The target is a ChrR-like cupin domain-containing protein from Cyanophyceae.

Target sequence: MIYKDIFKQGYDYQALAWSPFREGVEIHKLYGADSGAEAALLKYEVGAKVPRHTHAGFEHIFILEGTQSDQNGTYEAGTLVINSPSTNHDVYSKDGCVVLIIWEKPVVMEN

Starting nanobody (VHH), numbered sequentially along the chain: EVQLVESGGGLVQPGGSLRLSCAASDYTLSNYQVGWYRQAPGKGREFVAAILSGGDTVYADSVKGRFTISRDNSKNTVYLQMNSLRAEDTAVYYCAAGKGVFPDFEYWGQGTQVTVSS

Structure prediction before any mutation:
Amino acid sequence: MIYKDIFKQGYDYQALAWSPFREGVEIHKLYGADSGAEAALLKYEVGAKVPRHTHAGFEHIFILEGTQSDQNGTYEAGTLVINSPSTNHDVYSKDGCVVLIIWEKPVVMEN
Amino acid sequence: EVQLVESGGGLVQPGGSLRLSCAASDYTLSNYQVGWYRQAPGKGREFVAAILSGGDTVYADSVKGRFTISRDNSKNTVYLQMNSLRAEDTAVYYCAAGKGVFPDFEYWGQGTQVTVSS
Repeated sequence: MIYKDIFKQGYDYQALAWSPFREGVEIHKLYGADSGAEAALLKYEVGAKVPRHTHAGFEHIFILEGTQSDQNGTYEAGTLVINSPSTNHDVYSKDGCVVLIIWEKPVVMEN
Repeated sequence: EVQLVESGGGLVQPGGSLRLSCAASDYTLSNYQVGWYRQAPGKGREFVAAILSGGDTVYADSVKGRFTISRDNSKNTVYLQMNSLRAEDTAVYYCAAGKGVFPDFEYWGQGTQVTVSS
């Protein structure tokens, strides 16, 4: 499976096939493994939030477009965020964003 | 319709043990994250423990070392072994099942009461 030019400026993320993921967030799944690992693109609507969750494995977030925030700061396009096992955060996107995300393991929702 | 059924709750003295069960009738739970959540009167629901689709386990800090979650695929059942119970563990315990890396729990049980009291 090849996604040519996906990191290039001006890539048309809207042309991808998007499915509902959770409130305010859509997903374009890249792969899933029997281990529970998954990679996907996520598209956040303006003002979308993701509830606090705990990382059971490493989570890699590449900000491709727009901005994403958590309790540690605001991340612009071109940023790689790495969340270590046992850490938690809640996520907010004031202006919307598109990210590439890789989970070693599923997350656990705090409530 | 698929239902999750919790069982094994009851009244127990501090320091005692209980084993909760979460069983499904129409779903193979082995492909699901199964989580235990609890809610005490007047409080919000809180996470207790989960067994992930890949088999890894996660625990809230308040129960680490005391509670053990496990899965028996031959019985399509997830267990929560609760040892060294304390008064603050008193709550209704719910199991929930969901798929994927960010599970939206589609299936919840009706809950089983755990009361820890002398």

All structures and outcomes here come from computational prediction rather than experiment.

## Round 1: V101M and F102Y

With V101M and F102Y in place in CDR3, predicted binding is about the same as for the starting design, which stays the template. M101 keeps valine's contacts with target E38, W103 and P106 and its backbone hydrogen bond to V107, and also reaches K105. Y102 gains hydrogen bonds to target E59 and R22 but leaves M109, while binder D104 loses its salt bridge to target R22. These gains and losses may cancel.

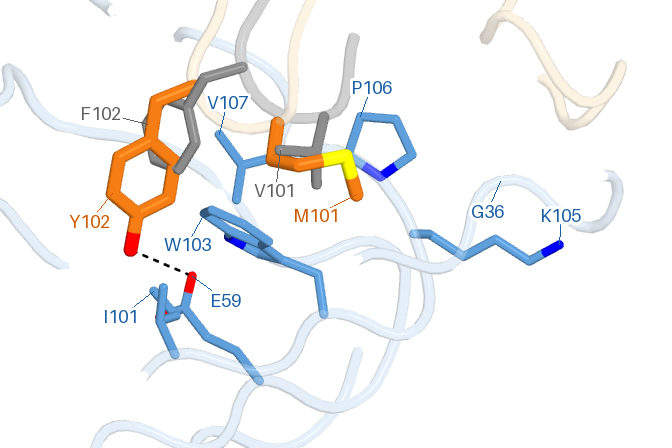
V101M and F102Y near target E59, W103, K105 and V107, with old side chains gray, new ones orange and target residues blue. Only one of the repeated predictions is pictured each time, with dashes for its possible hydrogen bonds; the text counts only contacts that most of the models share.

## Round 2: V58G

The V58G variant is predicted to be a far worse binder than the template. In CDR2, V58 rests against target V108. Glycine removes that nonpolar contact and loosens the backbone, either of which could explain why the variant has no reliable modelled placement.

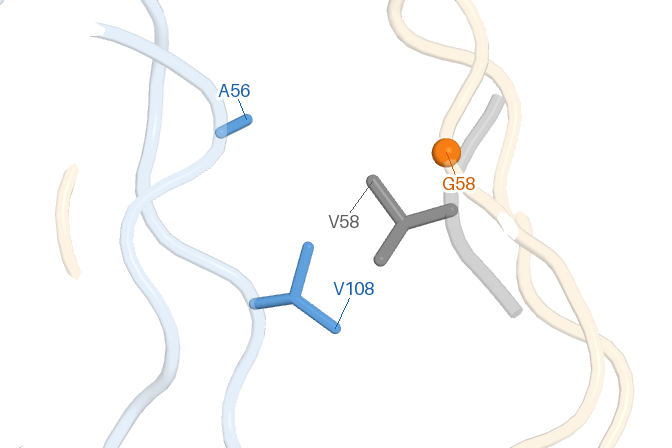
V58G beside target A56 and V108.

## Round 3: V58W and V101L

For V58W with V101L, the computed verdict is a severely impaired binder. Both valines sit against the target, V58 at target V108 and V101 at target E38, W103 and P106. The larger replacements may fit poorly, but no dependable complex emerges, and this round cannot divide the loss between them.

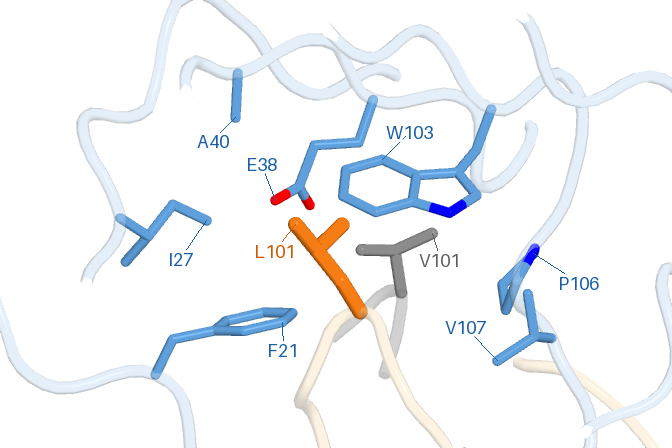
V101L laid onto the template's pose, near target F21, E38, W103 and P106.

## Round 4: G98A and P103G

The predicted binding call for G98A with P103G is a large loss. In CDR3, G98 has no steady partner and P103 only grazes target V107 and M109, so direct contacts explain little. The variant's placement is uncertain. Replacing a glycine and a proline alters backbone flexibility, which might disturb the shape of the loop.

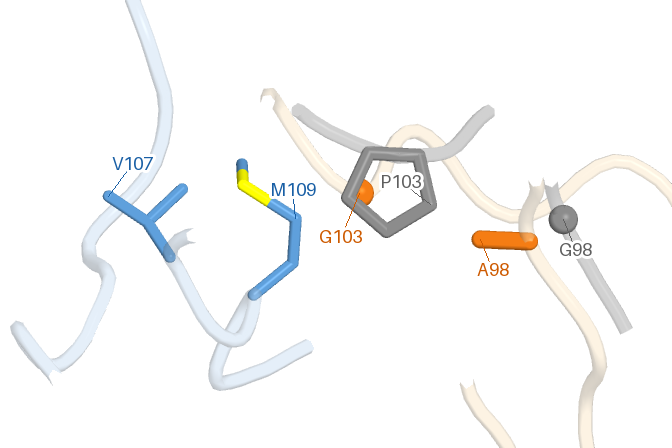
G98A and P103G with target V107 and M109.

## Round 5: L52W

For L52W, the modelled result is a large loss of binding relative to the template. L52 in CDR2 lightly brushes target A56, K105, P106 and V108. With tryptophan there is no convincing docked arrangement, perhaps because the indole ring needs more room than this gap offers.

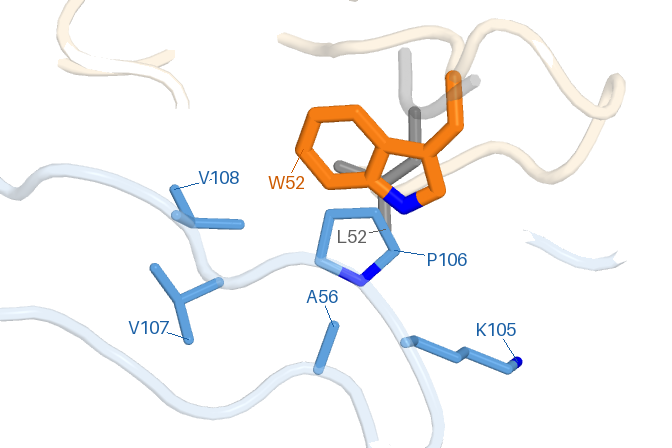
L52W among target A56, K105, P106 and V108.

## Round 6: V101N

V101N renders the nanobody less sticky toward the target in the prediction. Valine presents a nonpolar surface to target W103 and P106. Asparagine is similar in size, but its amide is probably costly to bury there. The new contacts cannot be assigned with confidence.

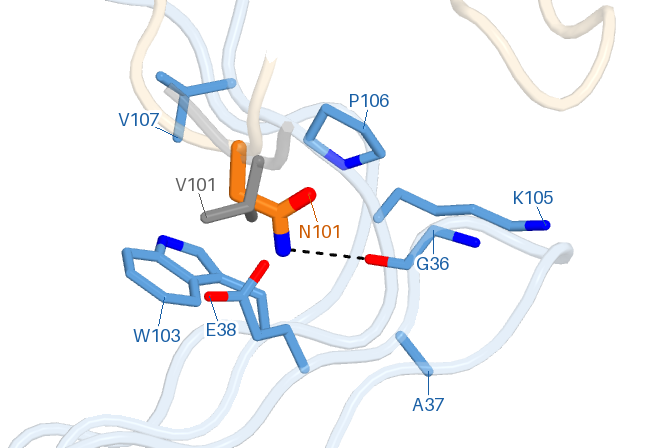
V101N near target E38, W103, P106 and V107.

## Round 7: D56A

With D56A in place, predicted binding is far weaker than for the template. D56 in CDR2 lies against target K105 and forms a salt bridge with it. Alanine cannot pair with the lysine, and the variant finds no settled position, suggesting that this charge pair helps anchor the loop.

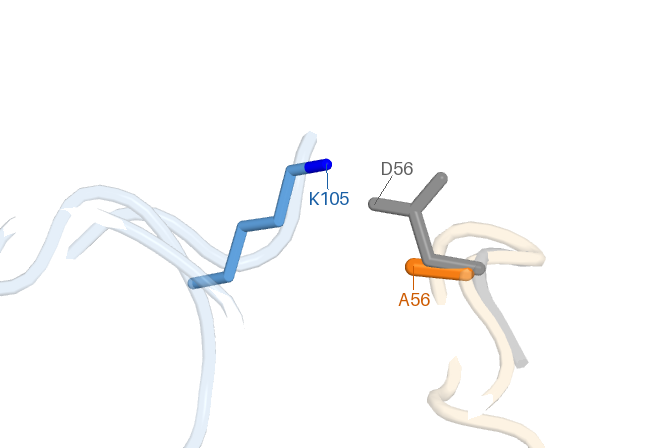
D56A laid onto the template's pose, opposite target K105.

## Round 8: V101R

The V101R variant is computed to be a much poorer binder than the template. Target E38 borders the valine and might seem a natural partner for arginine, yet no trustworthy complex forms. A long, charged side chain probably suits neighbouring target W103 and P106 badly.

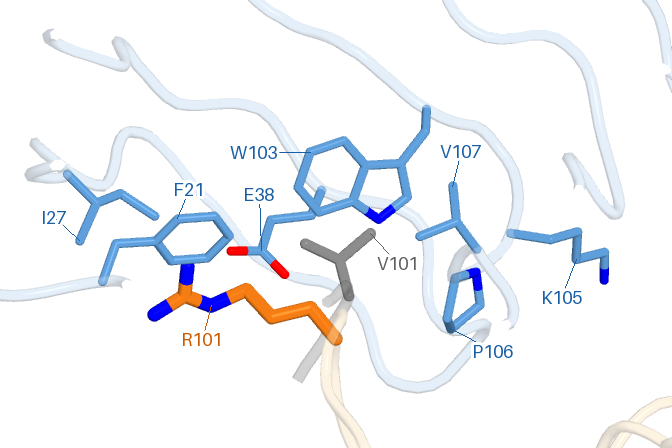
V101R near target F21, E38, W103 and K105.

## Round 9: V101W

For V101W, the predicted verdict is a strongly impaired binder. Tryptophan is largely hydrophobic, but its rigid rings are much bulkier than the valine tucked against target E38, W103 and P106. Crowding is a plausible cause, though the modelled geometry is too uncertain to confirm it.

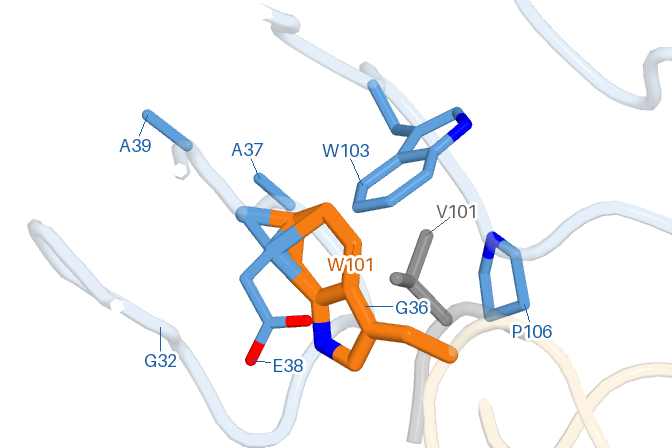
V101W near target G36, E38, W103 and P106.

## Round 10: G54D

The predicted binding call for G54D is a gain. G54 in CDR2 only skims target D34 and S35, whereas aspartate forms a salt bridge with target K105, already the partner of binder D56. Binder Q33 now presses on target V108 and binder P103 on target V107, although the bridge from D104 to target R22 is lost. The added negative charge beside the lysine likely drives the gain. The G54D variant becomes the template.

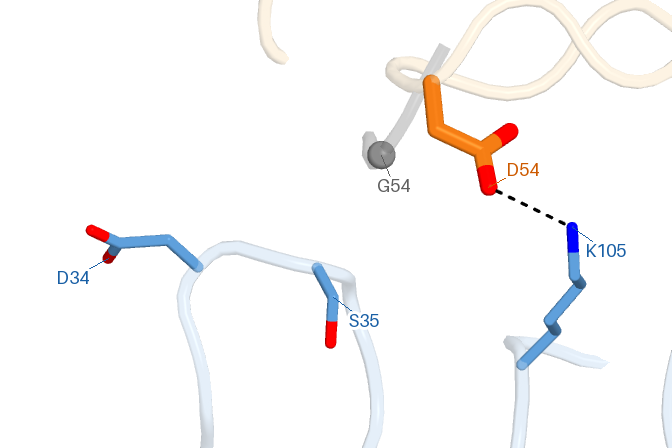
G54D with target D34, S35 and K105.

## Round 11: Q33R

For Q33R, the computed result is a steep loss of binding relative to the template. Q33 in CDR1 hydrogen-bonds to the backbone of target V107 and touches V108. Arginine is longer and charged, and probably cannot reproduce that close fit. Its own contacts remain unresolved.

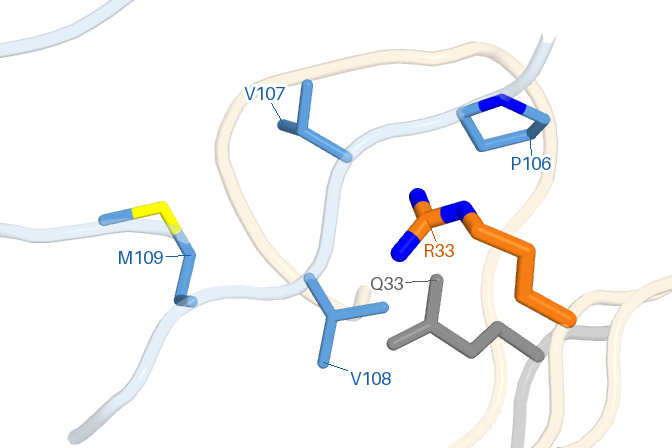
Q33R beside target P106, V107, V108 and M109.

## Round 12: F102M

F102M makes the nanobody stickier toward the target, as modelled. Methionine meets the same target residues as phenylalanine: F21, R22, V50, H53, V107 and M109. Binder P103 meanwhile loses its packing against target V107, so the contacts alone do not explain the gain. A flexible side chain may settle into this largely nonpolar pocket more easily than a ring. F102M joins G54D in the template.

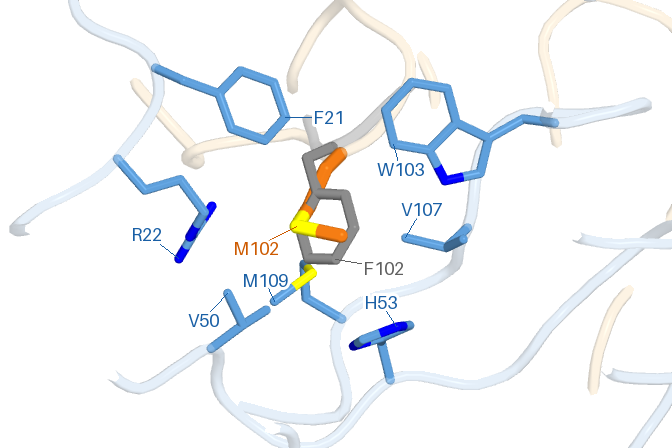
F102M among target F21, R22, V50, H53, V107 and M109.

## Round 13: L52W and D54E

With L52W and D54E in place, binding is expected to be far weaker than for the template. Both positions engage target K105, L52 by packing and D54 by a salt bridge. Glutamate keeps the charge but lengthens the reach, and the variant cannot be placed reliably. Since L52W alone causes a large predicted loss in round 5, it may suffice here, leaving the effect of D54E unknown.

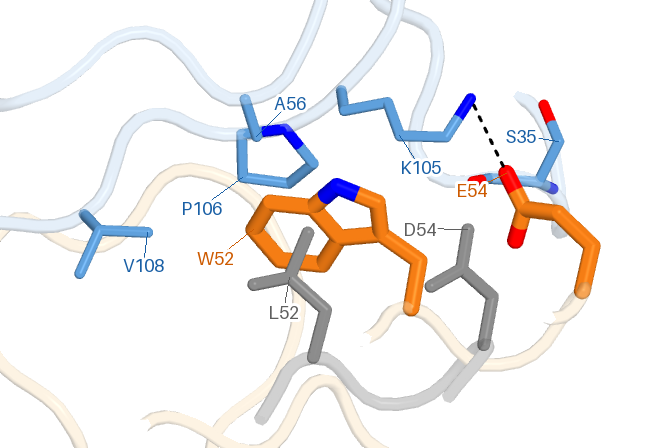
L52W and D54E near target S35, A56, K105 and V108.

## Round 14: V101I

The V101I variant is predicted to be about as good a binder as the template. Isoleucine keeps the contacts with target F21, E38 and W103 and the backbone hydrogen bond to V107, and adds packing on P106. Its valine-like branching at the beta carbon may be why it is tolerated. The template keeps V101.

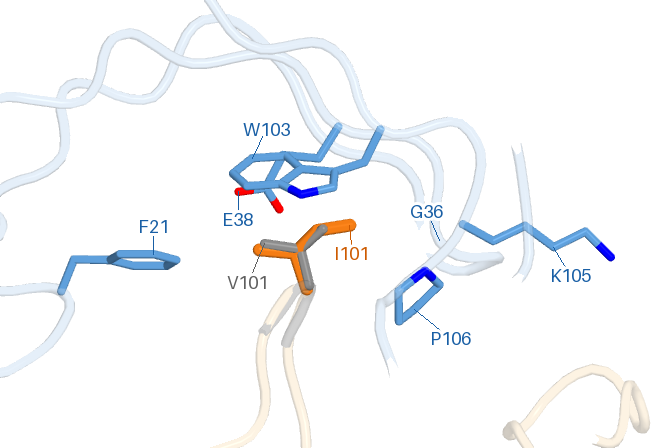
V101I near target F21, E38, W103 and P106.

## Round 15: V101I and F105H

For V101I with F105H, the computed verdict is an improved binder. I101 again adds target P106. Further along CDR3, F105 rests on target M109, whereas the smaller, more polar H105 only grazes target M109 and N111. Binder L52 gains target A56, and D104 regains its salt bridge with target R22.

Because V101I alone changes little, the gain points to F105H or to the combination. Histidine's own contacts do not explain it, though it might let the loop settle differently. Both mutations enter the template.

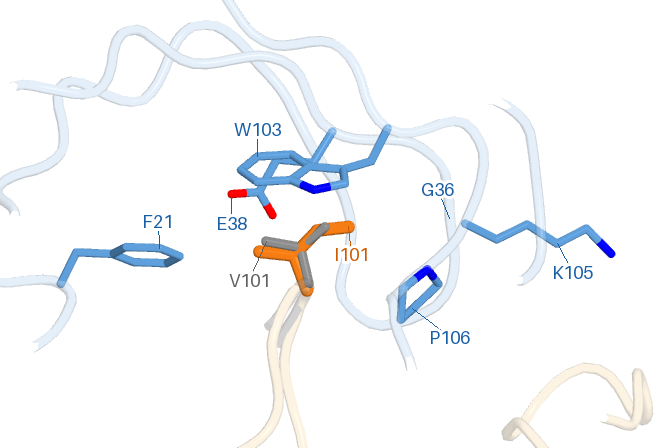
V101I with target F21, E38, W103 and P106.

## Round 16: I101L

The predicted binding call for I101L is a large loss. Leucine retains target F21, E38 and W103 and the backbone bond to V107, but loses P106, and neighbouring binder M102 comes away from target M109. Leucine and isoleucine are isomers, so shape is the likely cause: the branch moves one carbon outward.

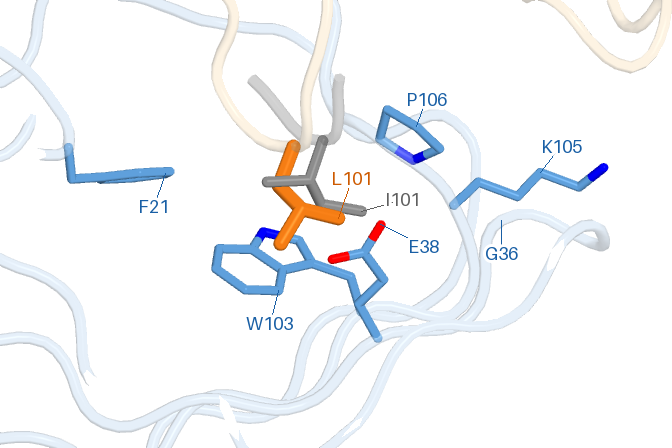
I101L near target F21, E38, W103 and P106.

## Round 17: V58A

For V58A, the modelled result is a large drop in binding from the template. V58 now spans target T54, A56 and V108, while alanine hardly reaches V108. Binder L52 also loses target A56 and K105. A new backbone hydrogen bond between binder M102 and target R22 apparently cannot make up for the lost CDR2 packing.

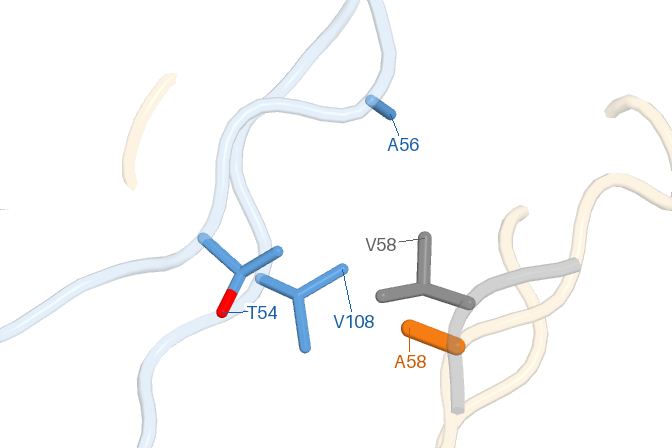
V58A beside target T54, A56 and V108.

## Round 18: S53N and V58D

S53N with V58D leaves the nanobody far less sticky in the prediction, with no well-defined complex. S53 in CDR2 makes only glancing contact with target S35. V58D would put a charge against nonpolar target A56 and V108, making it the likelier cause, although neither mutation is tested alone.

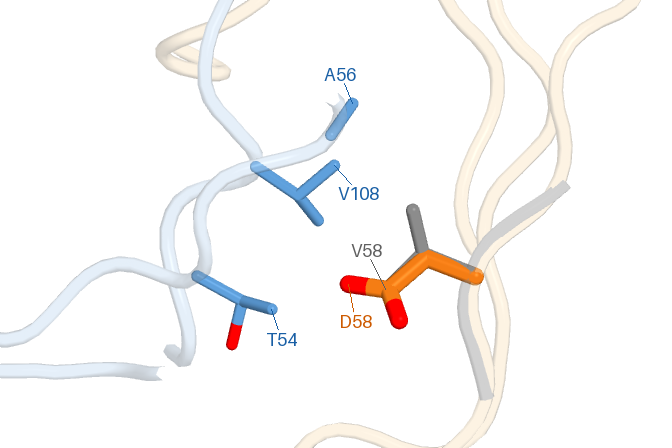
V58D laid onto the template's pose, beside target T54, A56 and V108.

## Round 19: S53R and V58S

With S53R and V58S in place, predicted binding is far weaker than for the template, and the docking is uncertain. Small, polar serine probably cannot replace valine against target T54, A56 and V108, in line with the glycine and alanine results. A bulky arginine near target S35 may also contribute.

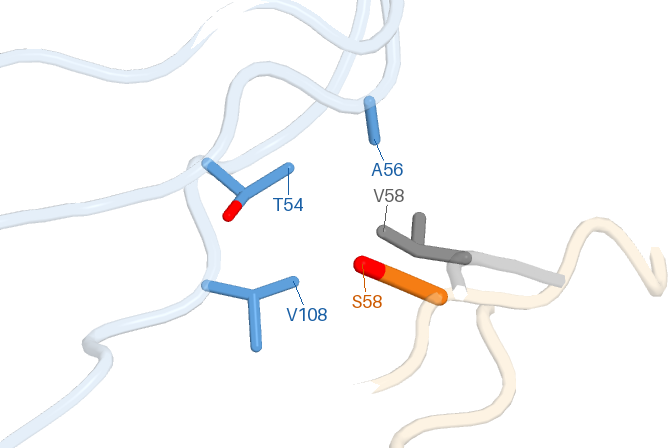
V58S beside target T54, A56 and V108.

## The final design and what the predictions favor

The best design is the round 15 template, carrying G54D, V101I, F102M and F105H. It is predicted to bind far better than the starting nanobody, with moderate confidence in the modelled interface.

Final sequence: EVQLVESGGGLVQPGGSLRLSCAASDYTLSNYQVGWYRQAPGKGREFVAAILSDGDTVYADSVKGRFTISRDNSKNTVYLQMNSLRAEDTAVYYCAAGKGIMPDHEYWGQGTQVTVSS

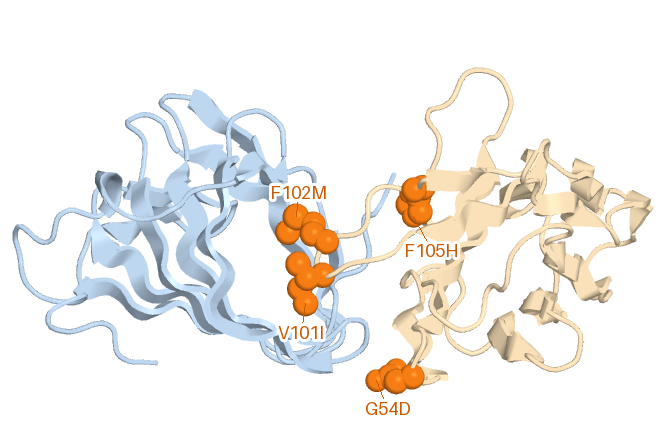
The whole final complex, with the target pale blue, the binder pale orange and the side chains from G54D, V101I, F102M and F105H as orange spheres.

The predictions favor a binder that follows the target loop from K105 to N111. Binder Q33, Y37, F47 and I101 hydrogen-bond to that loop's backbone, while binder F47, A50 and V58 gather around target V108. Target K105 is best met by aspartates at binder positions 54 and 56, with leucine at 52 alongside. Binder D104 adds a salt bridge to target R22, though this one comes and goes among the templates.

In CDR3, the predictions favor a beta-branched hydrophobic residue at 101, isoleucine or valine, against target F21, W103 and P106. Methionine there is tolerated in its one test, alongside F102Y. At 102, methionine is preferred to phenylalanine, and at 105, histidine is favored in the company of I101.

The predictions argue against leucine, asparagine, arginine or tryptophan at binder position 101, tryptophan at 52, arginine at 33 and removal of the acid at 56. They also favor keeping valine at 58, since every variant with a smaller, bulkier or polar residue there fares far worse.